# Editing a nanobody against a Vibrio YheU family protein

A leucine in a short helix near the N-terminus of the target, a YheU family protein from Vibrio, offered a hydrophobic foothold to a nanobody. All structures and binding outcomes here were computed, not measured.

Target sequence: MRIPHHLLSEETFESLVSQFVSEVEGSDLDPTLFSDRVQSAKDLIEKGEIIILFSEMEEAPFLLTKSQCIERFKRIPEYLS

Starting nanobody: QVQLVESGGGSVQAGGSLRLSCAASGSLSSFDLVGWFRQAPGKEREGVAALRIDDGSTYYANSVKGRFTVSLDNAKNTVYLQMNSLKPEDTALYYCAAIDVKLYPSGRVSMKIYWGQGTQVTVSA

This is the structural model for those sequences.
């Protein structure tokens, strides 16, 4: 189930993206590189290339790329286009 | 902690209109998001329309933009979905949802979703 990013508070959105970057790319000790990667991920979310989804099992949001959505669900869910 | 009851579903011809209602047993203004989801047979449940409580921002799935309108009546503690220009593809079980978003000190985000029972919408060609 997709969650459009603008429905989240700015604080929640920042925390979610930061967590995603930390998990995918590792906890980098360079704060400048981490901040740049967080901003890049936000830009990709704005473009729709990274999708915020809700996991009912985890009761938590998570992020996937469009390519990962296609691989996992065999299609992009209709509300993502 | 909240109970949601949908009503207003039914059968209509393509091009027709329906208005769904979702009455809440508790205040909807304490949630982060309220909205409507739908599930057609053999498909995943998908978001249709949502409203952000703090600023009234709305979201619509691309398939319903310009045809559906979500609104909230705080006095009646009720969320509505006005559905116009209905198509057979809109046939689904429609669920009301209230969403509470929690941000933990660790930075972890969780979401708790309260679902209604669903109301059936059937659109004939």
């Amino acid at each position: 189930m997709r969650i459009p990013h603008h429905l989240l508070s700015e604080e929640t959105f920042e925390s979610l993206v930061s967590q995603f970057v930390s998990e995918v790319e590792g906890s980098d000790l360079d704060p400048t590189l981490f901040s740049d990667r967080v901003q890049s991920a936000k830009d990709l979310i704005e473009k729709g290339e990274i999708i915020i989804l809700f996991s009912e099992m985890e009761e938590a949001p998570f992020l996937l790329t469009k390519s990962q959505c296609i691989e996992r669900f065999k299609r992009i869910p209709e509300y993502l286009s | 902690q909240v109970q949601l009851v949908e009503s207003g579903g039914g059968s209509v011809q393509a091009g027709g209109s329906l208005r769904l209602s979702c009455a809440a047993s508790g205040s909807l203004s304490s949630f982060d998001l309220v909205g409507w989801f739908r599930q057609a047979p053999g498909k995943e449940r998908e978001g249709v329309a949502a409203l952000r409580i703090d600023d009234g921002s709305t979201y619509y799935a691309n398939s319903v933009k310009g045809r559906f309108t979500v609104s909230l009546d705080n006095a009646k503690n009720t969320v509505y979905l006005q559905m116009n220009s209905l198509k057979p593809e809109d046939t689904a079980l429609y669920y009301c949802a209230a969403i509470d978003v929690k941000l933990y000190p660790s930075g972890r985000v969780s979401m708790k979703i309260y679902w209604g029972q669903g109301t059936q919408v059937t659109v004939s060609a």

Numbering runs sequentially along each chain rather than following an antibody scheme, and all edits were made in the binder.

## 1. L33I+S57Y

Binder L33 in CDR1 rested against that leucine, target L7, which S57 in CDR2 only grazed. The variant's predicted affinity rose far above the starting design's, and both edits were kept. I33 still met L7, while Y57 reached target H6. The ring plausibly added buried surface, although neither edit was tested alone.

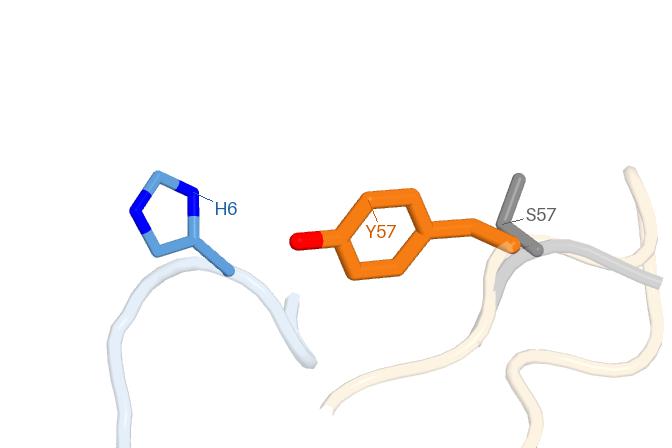
S57Y beside target H6, with the old binder laid onto the new pose (old side chain gray, new orange, target residues blue). Here and below, any dashes link polar atoms that lie close in one sampled model; some don't hold up in repeat predictions, and the text doesn't count them.

## 2. V109I

V109 in CDR3 lay against target T12 and P61. Binding was expected to improve, and the edit was carried forward. Isoleucine also reached target S15 and L16, suggesting that its extra carbon filled spare room beside the helix.

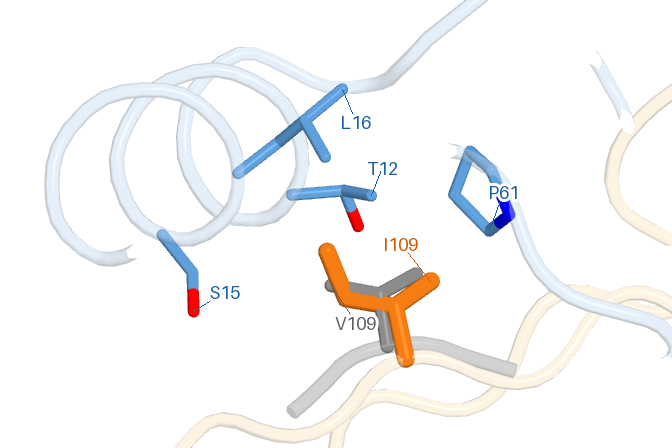
V109I with target T12, S15, L16 and P61.

## 3. I33R+D54N

I33 contacted target L7, and D54 in CDR2 skimmed target S9. The variant was predicted to bind far more weakly than the best design so far and was dropped. It could not be placed reliably on the target. A long, charged arginine probably suited the leucine poorly, but D54N may have contributed.

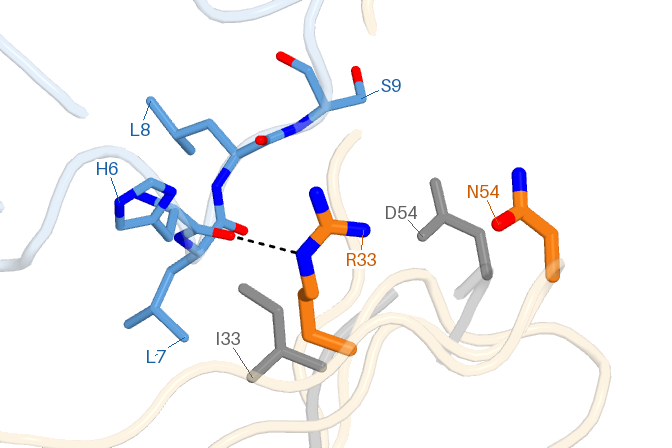
I33R+D54N near target H6, L7, L8 and S9.

## 4. R52Y+M111V

R52 in CDR2 hydrogen-bonded to the backbone of target H6 and L8 and leaned on L7. M111 in CDR3 touched target I3, F54 and P61 and made a backbone hydrogen bond with E59. Modelled binding suffered badly, and the pair was discarded. No dependable pose emerged. Tyrosine may have failed to replace arginine's hydrogen bonds, though valine's share was unknown.

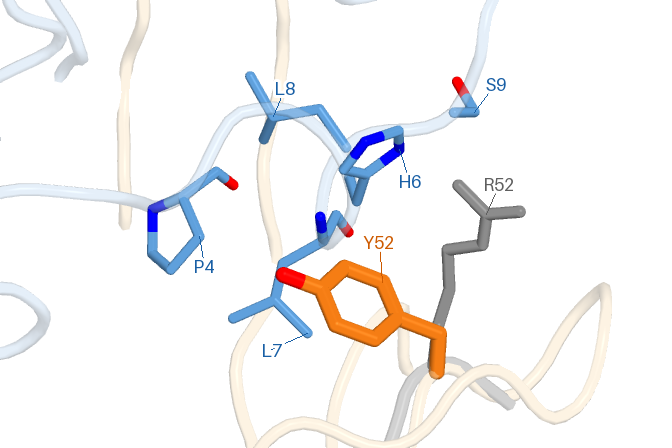
R52Y laid onto the earlier design's pose, with target P4, H6, L7, L8 and S9.

## 5. D54I

Binder D54 made only glancing contact with target S9. The variant's computed hold was weaker, so aspartate stayed. Isoleucine found no consistent partner. The contacts did not explain the loss, although aspartate might have helped shape the loop.

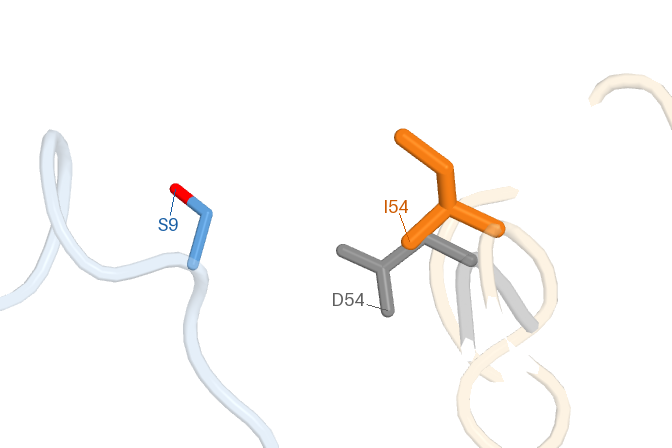
D54I near target S9.

## 6. M111A

M111 lay across target I3, F54 and P61. The alanine variant was probably indistinguishable from the best design so far and was not adopted. A111 kept the backbone bond to target E59 and touched F54 and A60. Binder I99 and V101 met F54 as I113 left it, so neighbours apparently compensated for the shorter side chain.

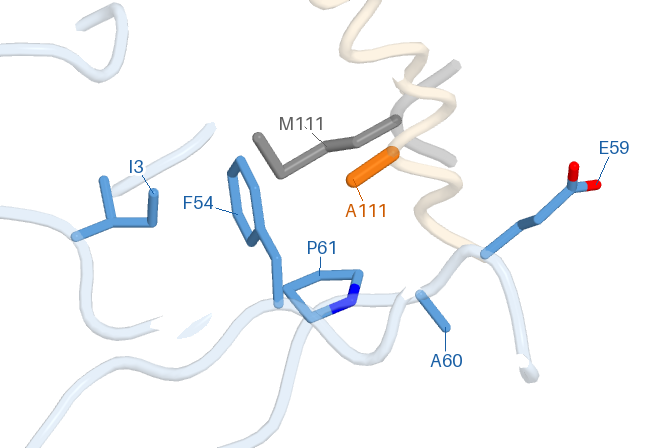
M111A with target I3, F54, E59, A60 and P61.

## 7. Y59K+I109L

Y59 in CDR2 spanned target P4, L7, Y79 and L80, while I109 met T12, S15, L16 and P61. Predicted affinity sank far below that of the best design so far, which was retained. K59 lost L80, and L109 lost S15. Either the missing ring or the shifted branch could have loosened the fit.

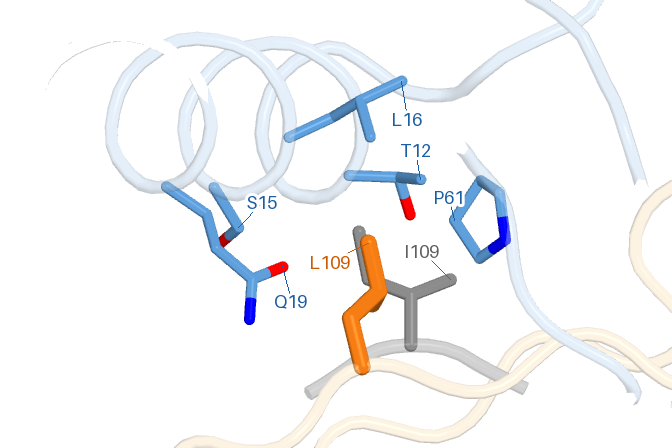
I109L with target T12, S15, L16, Q19 and P61.

## 8. R52K

Binder R52 gripped the target backbone at H6 and L8. With lysine, binding was expected to be essentially unaltered, and arginine remained. K52 preserved both the hydrogen bonding and the L7 contact, suggesting that either long, positively charged donor could serve.

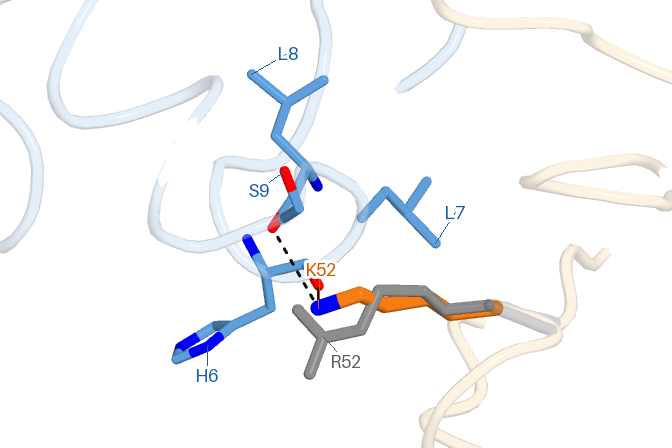
R52K with target H6, L7, L8 and S9.

## 9. A50G+G107Q

A50 in CDR2 sat against target L7, and the backbone of G107 in CDR3 hydrogen-bonded to target S15. Weaker binding was predicted, and neither edit survived. G50 scarcely reached L7, while Q107 lost the bond and merely brushed S15 and Q19. Removing a methyl group or constraining a flexible glycine could each have been responsible.

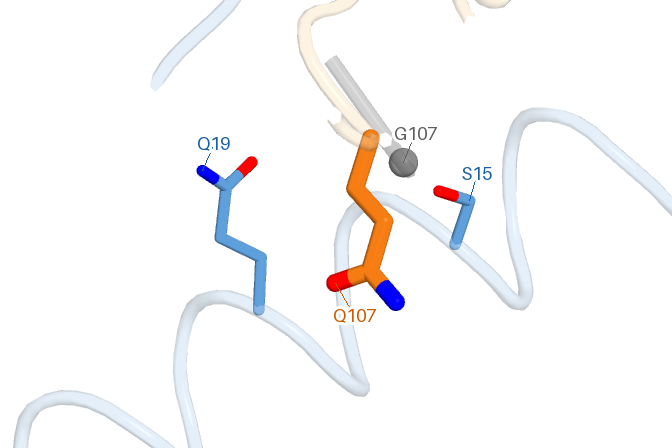
G107Q near target S15 and Q19.

## 10. Y59R

Binder Y59 bridged the target's ends, from P4 and L7 to Y79 and L80. Computed binding suffered severely, so tyrosine was retained. R59 hydrogen-bonded to the backbone of target S81 but left Y79. Binder G47 lost its bond to L80, R52 its bond to L8, and Y57 its contact with L7. New polar contacts at S81 seemingly could not repay this wider disturbance.

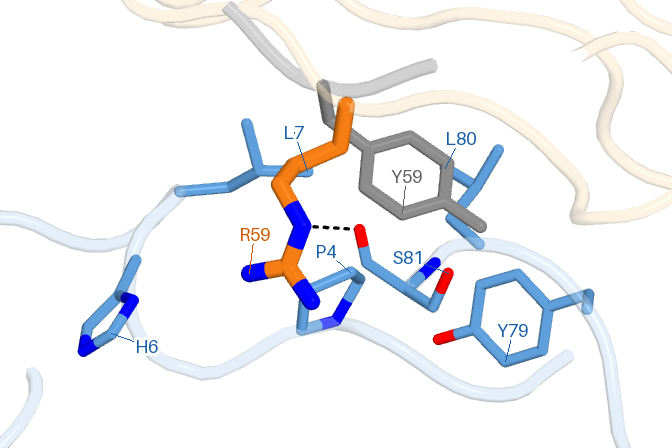
Y59R with target P4, H6, L7, Y79, L80 and S81.

## 11. S110K

S110 in CDR3 lightly touched target E59. The variant's modelled hold was about the same, and the edit was set aside. Lysine hydrogen-bonded to the backbone of target E58, perhaps gaining little because water competes for such bonds.

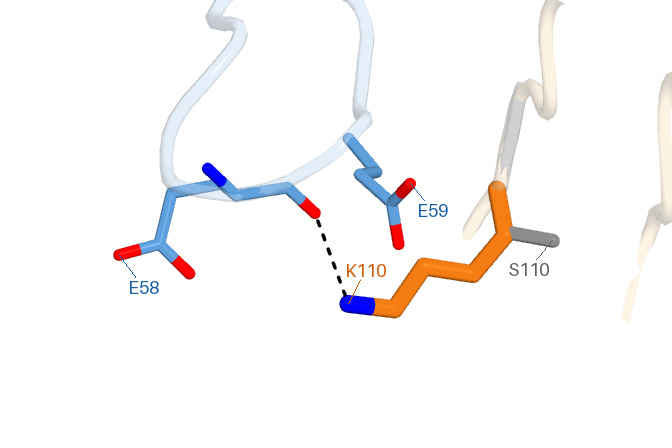
S110K with target E58 and E59.

## 12. D32M+I99F

Neither D32 in CDR1 nor I99 in CDR3 had a lasting target contact. The variant was predicted to bind more tightly and became the best design so far. M32 settled against target L8 and S9, and F99 against M1. Binder R52 and I113 also gained contacts, though M111 left target I3. Wider hydrophobic coverage probably helped, but the credit could not be divided.

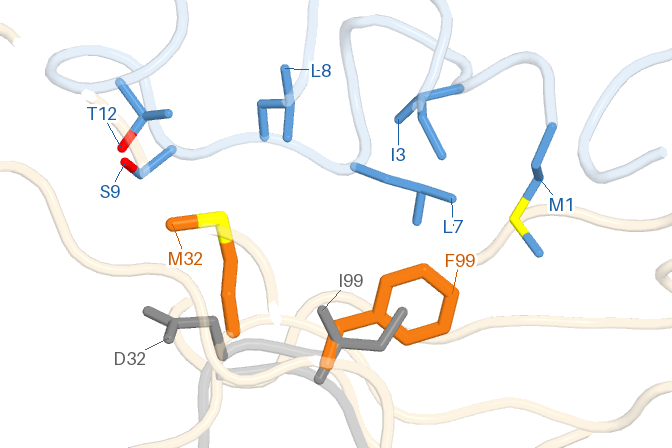
D32M+I99F with target M1, I3, L7, L8, S9 and T12.

## 13. A50T+L103F

A50 touched target L7, and L103 in CDR3 lay along target E11 and S15. Predicted affinity fell steeply, and both edits were rejected. T50 kept L7 and F103 added T12, but R52 packed less widely and binder E44 lost its salt bridge with target R75, although another formed elsewhere. Either larger side chain may have nudged the binder out of position.

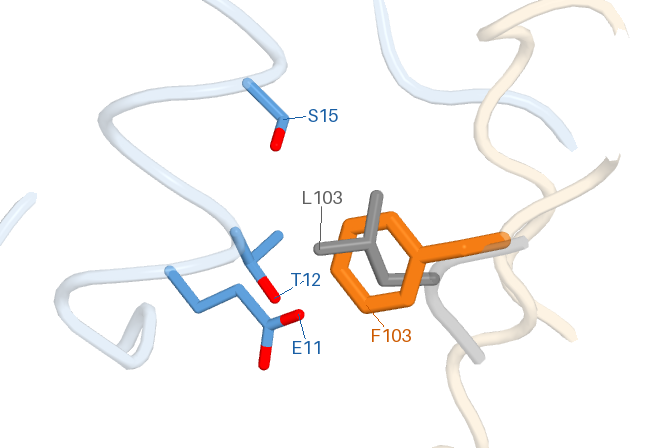
L103F with target E11, T12 and S15.

## 14. Y59V+I109M

Binder Y59 covered target P4, L7, Y79 and L80, and I109 sat between the helix and P61. Binding was expected to diminish, so the pair was dropped. M109 kept isoleucine's partners, whereas V59 lost Y79 and L80. Valine's short reach was the likelier cause, though it was not isolated.

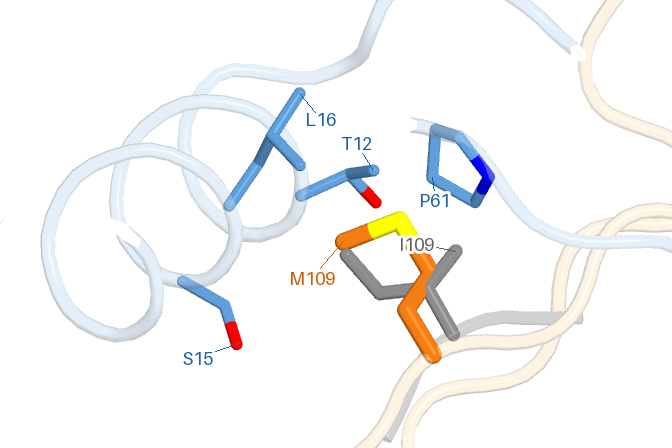
I109M with target T12, S15, L16 and P61.

## 15. Y59H+S106R

Y59 linked the target's terminal segments, while S106 in CDR3 grazed target Q19. Predicted binding was on par with the best design so far, which stayed in place. H59 preserved all of tyrosine's partners, and R106 remained peripheral. Alongside the lysine, arginine and valine variants, this suggested that position 59 favored a flat ring.

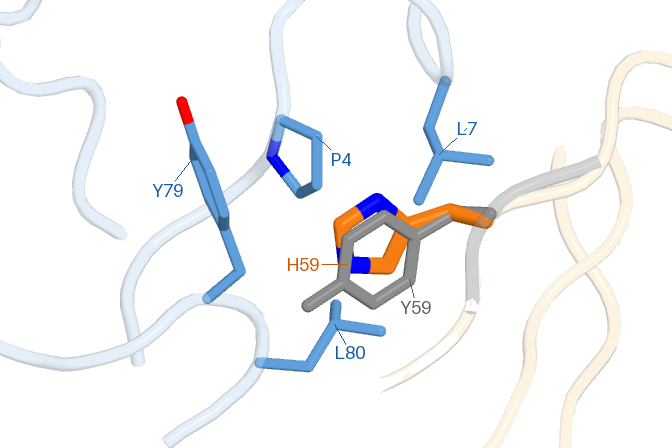
Y59H with target P4, L7, Y79 and L80.

## 16. R52L+M111H

R52 bonded to the backbone of target H6 and L8, while M111 lay on target F54 and P61. Modelled binding suffered heavily, and the variant was discarded. Its placement was uncertain. Leucine's side chain cannot donate hydrogen bonds, a plausible cause, but histidine at 111 could also have interfered.

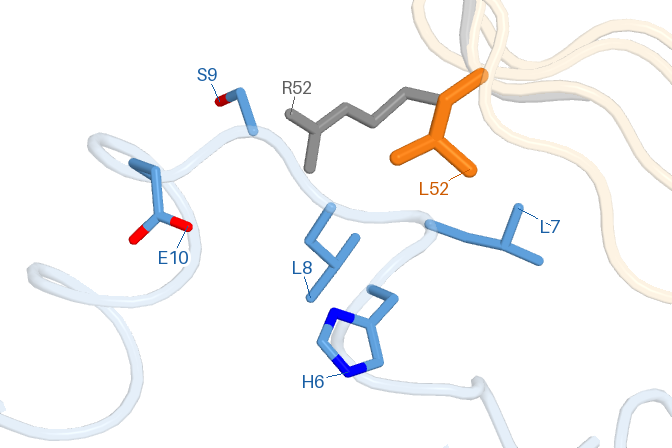
R52L laid onto the earlier design's pose, with target H6, L7, L8, S9 and E10.

## 17. L103H+I113F

L103 contacted target E11 and S15, and I113 in CDR3 contacted target M1 and F54. The computed hold was weaker, and neither edit was kept. H103 hydrogen-bonded to T12 but left S15. F113 retained its partners, while binder F99 shifted from M1 to F54. Either new ring might have crowded its surroundings.

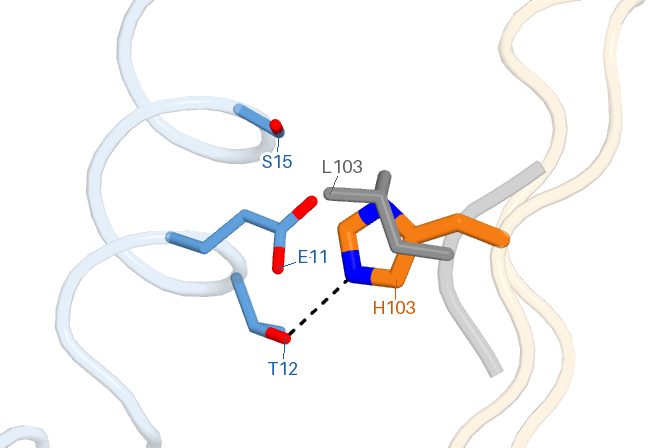
L103H with target E11, T12 and S15.

## The resulting design

The best design overall came from trial 12 and carried D32M+L33I+S57Y+I99F+V109I. It was predicted to bind far better than the start, with a confidently modelled interface.

Final sequence: QVQLVESGGGSVQAGGSLRLSCAASGSLSSFMIVGWFRQAPGKEREGVAALRIDDGYTYYANSVKGRFTVSLDNAKNTVYLQMNSLKPEDTALYYCAAFDVKLYPSGRISMKIYWGQGTQVTVSA

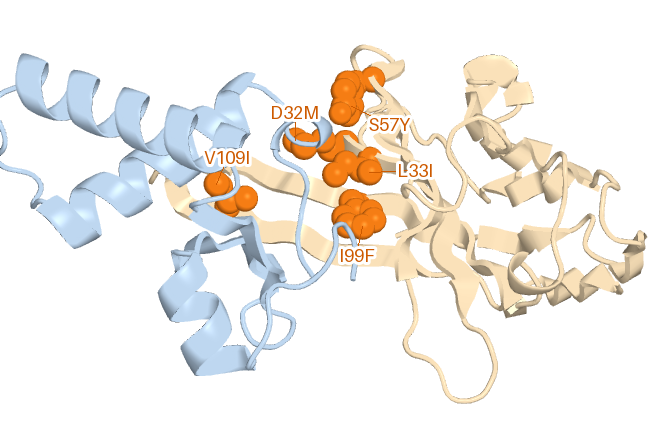
The final complex, with the target pale blue, the binder pale orange and side chains differing from the start as orange spheres.

## What the target wants

The predictions favored enclosing target L7 with binder I33, A50, Y57 and a ring at 59, tyrosine or histidine, that also reached target Y79 and L80. At binder position 52, arginine or lysine supplied hydrogen bonds to the neighbouring target backbone. Hydrophobic M32 and F99, favored as a pair, extended coverage to target L8 and M1.

In CDR3, the predictions favored isoleucine at 109 against target T12, S15, L16 and P61, with L103 and G107 retained along the helix. Position 111 tolerated alanine, which preserved its backbone bond to target E59.

They disfavored arginine at binder position 59 and isoleucine at 54. Paired edits also cautioned, less conclusively, against arginine at 33, lysine or valine at 59, tyrosine or leucine at 52, replacing A50 or G107, and rings at 103. Extra hydrogen bonds alone did not ensure better predicted binding.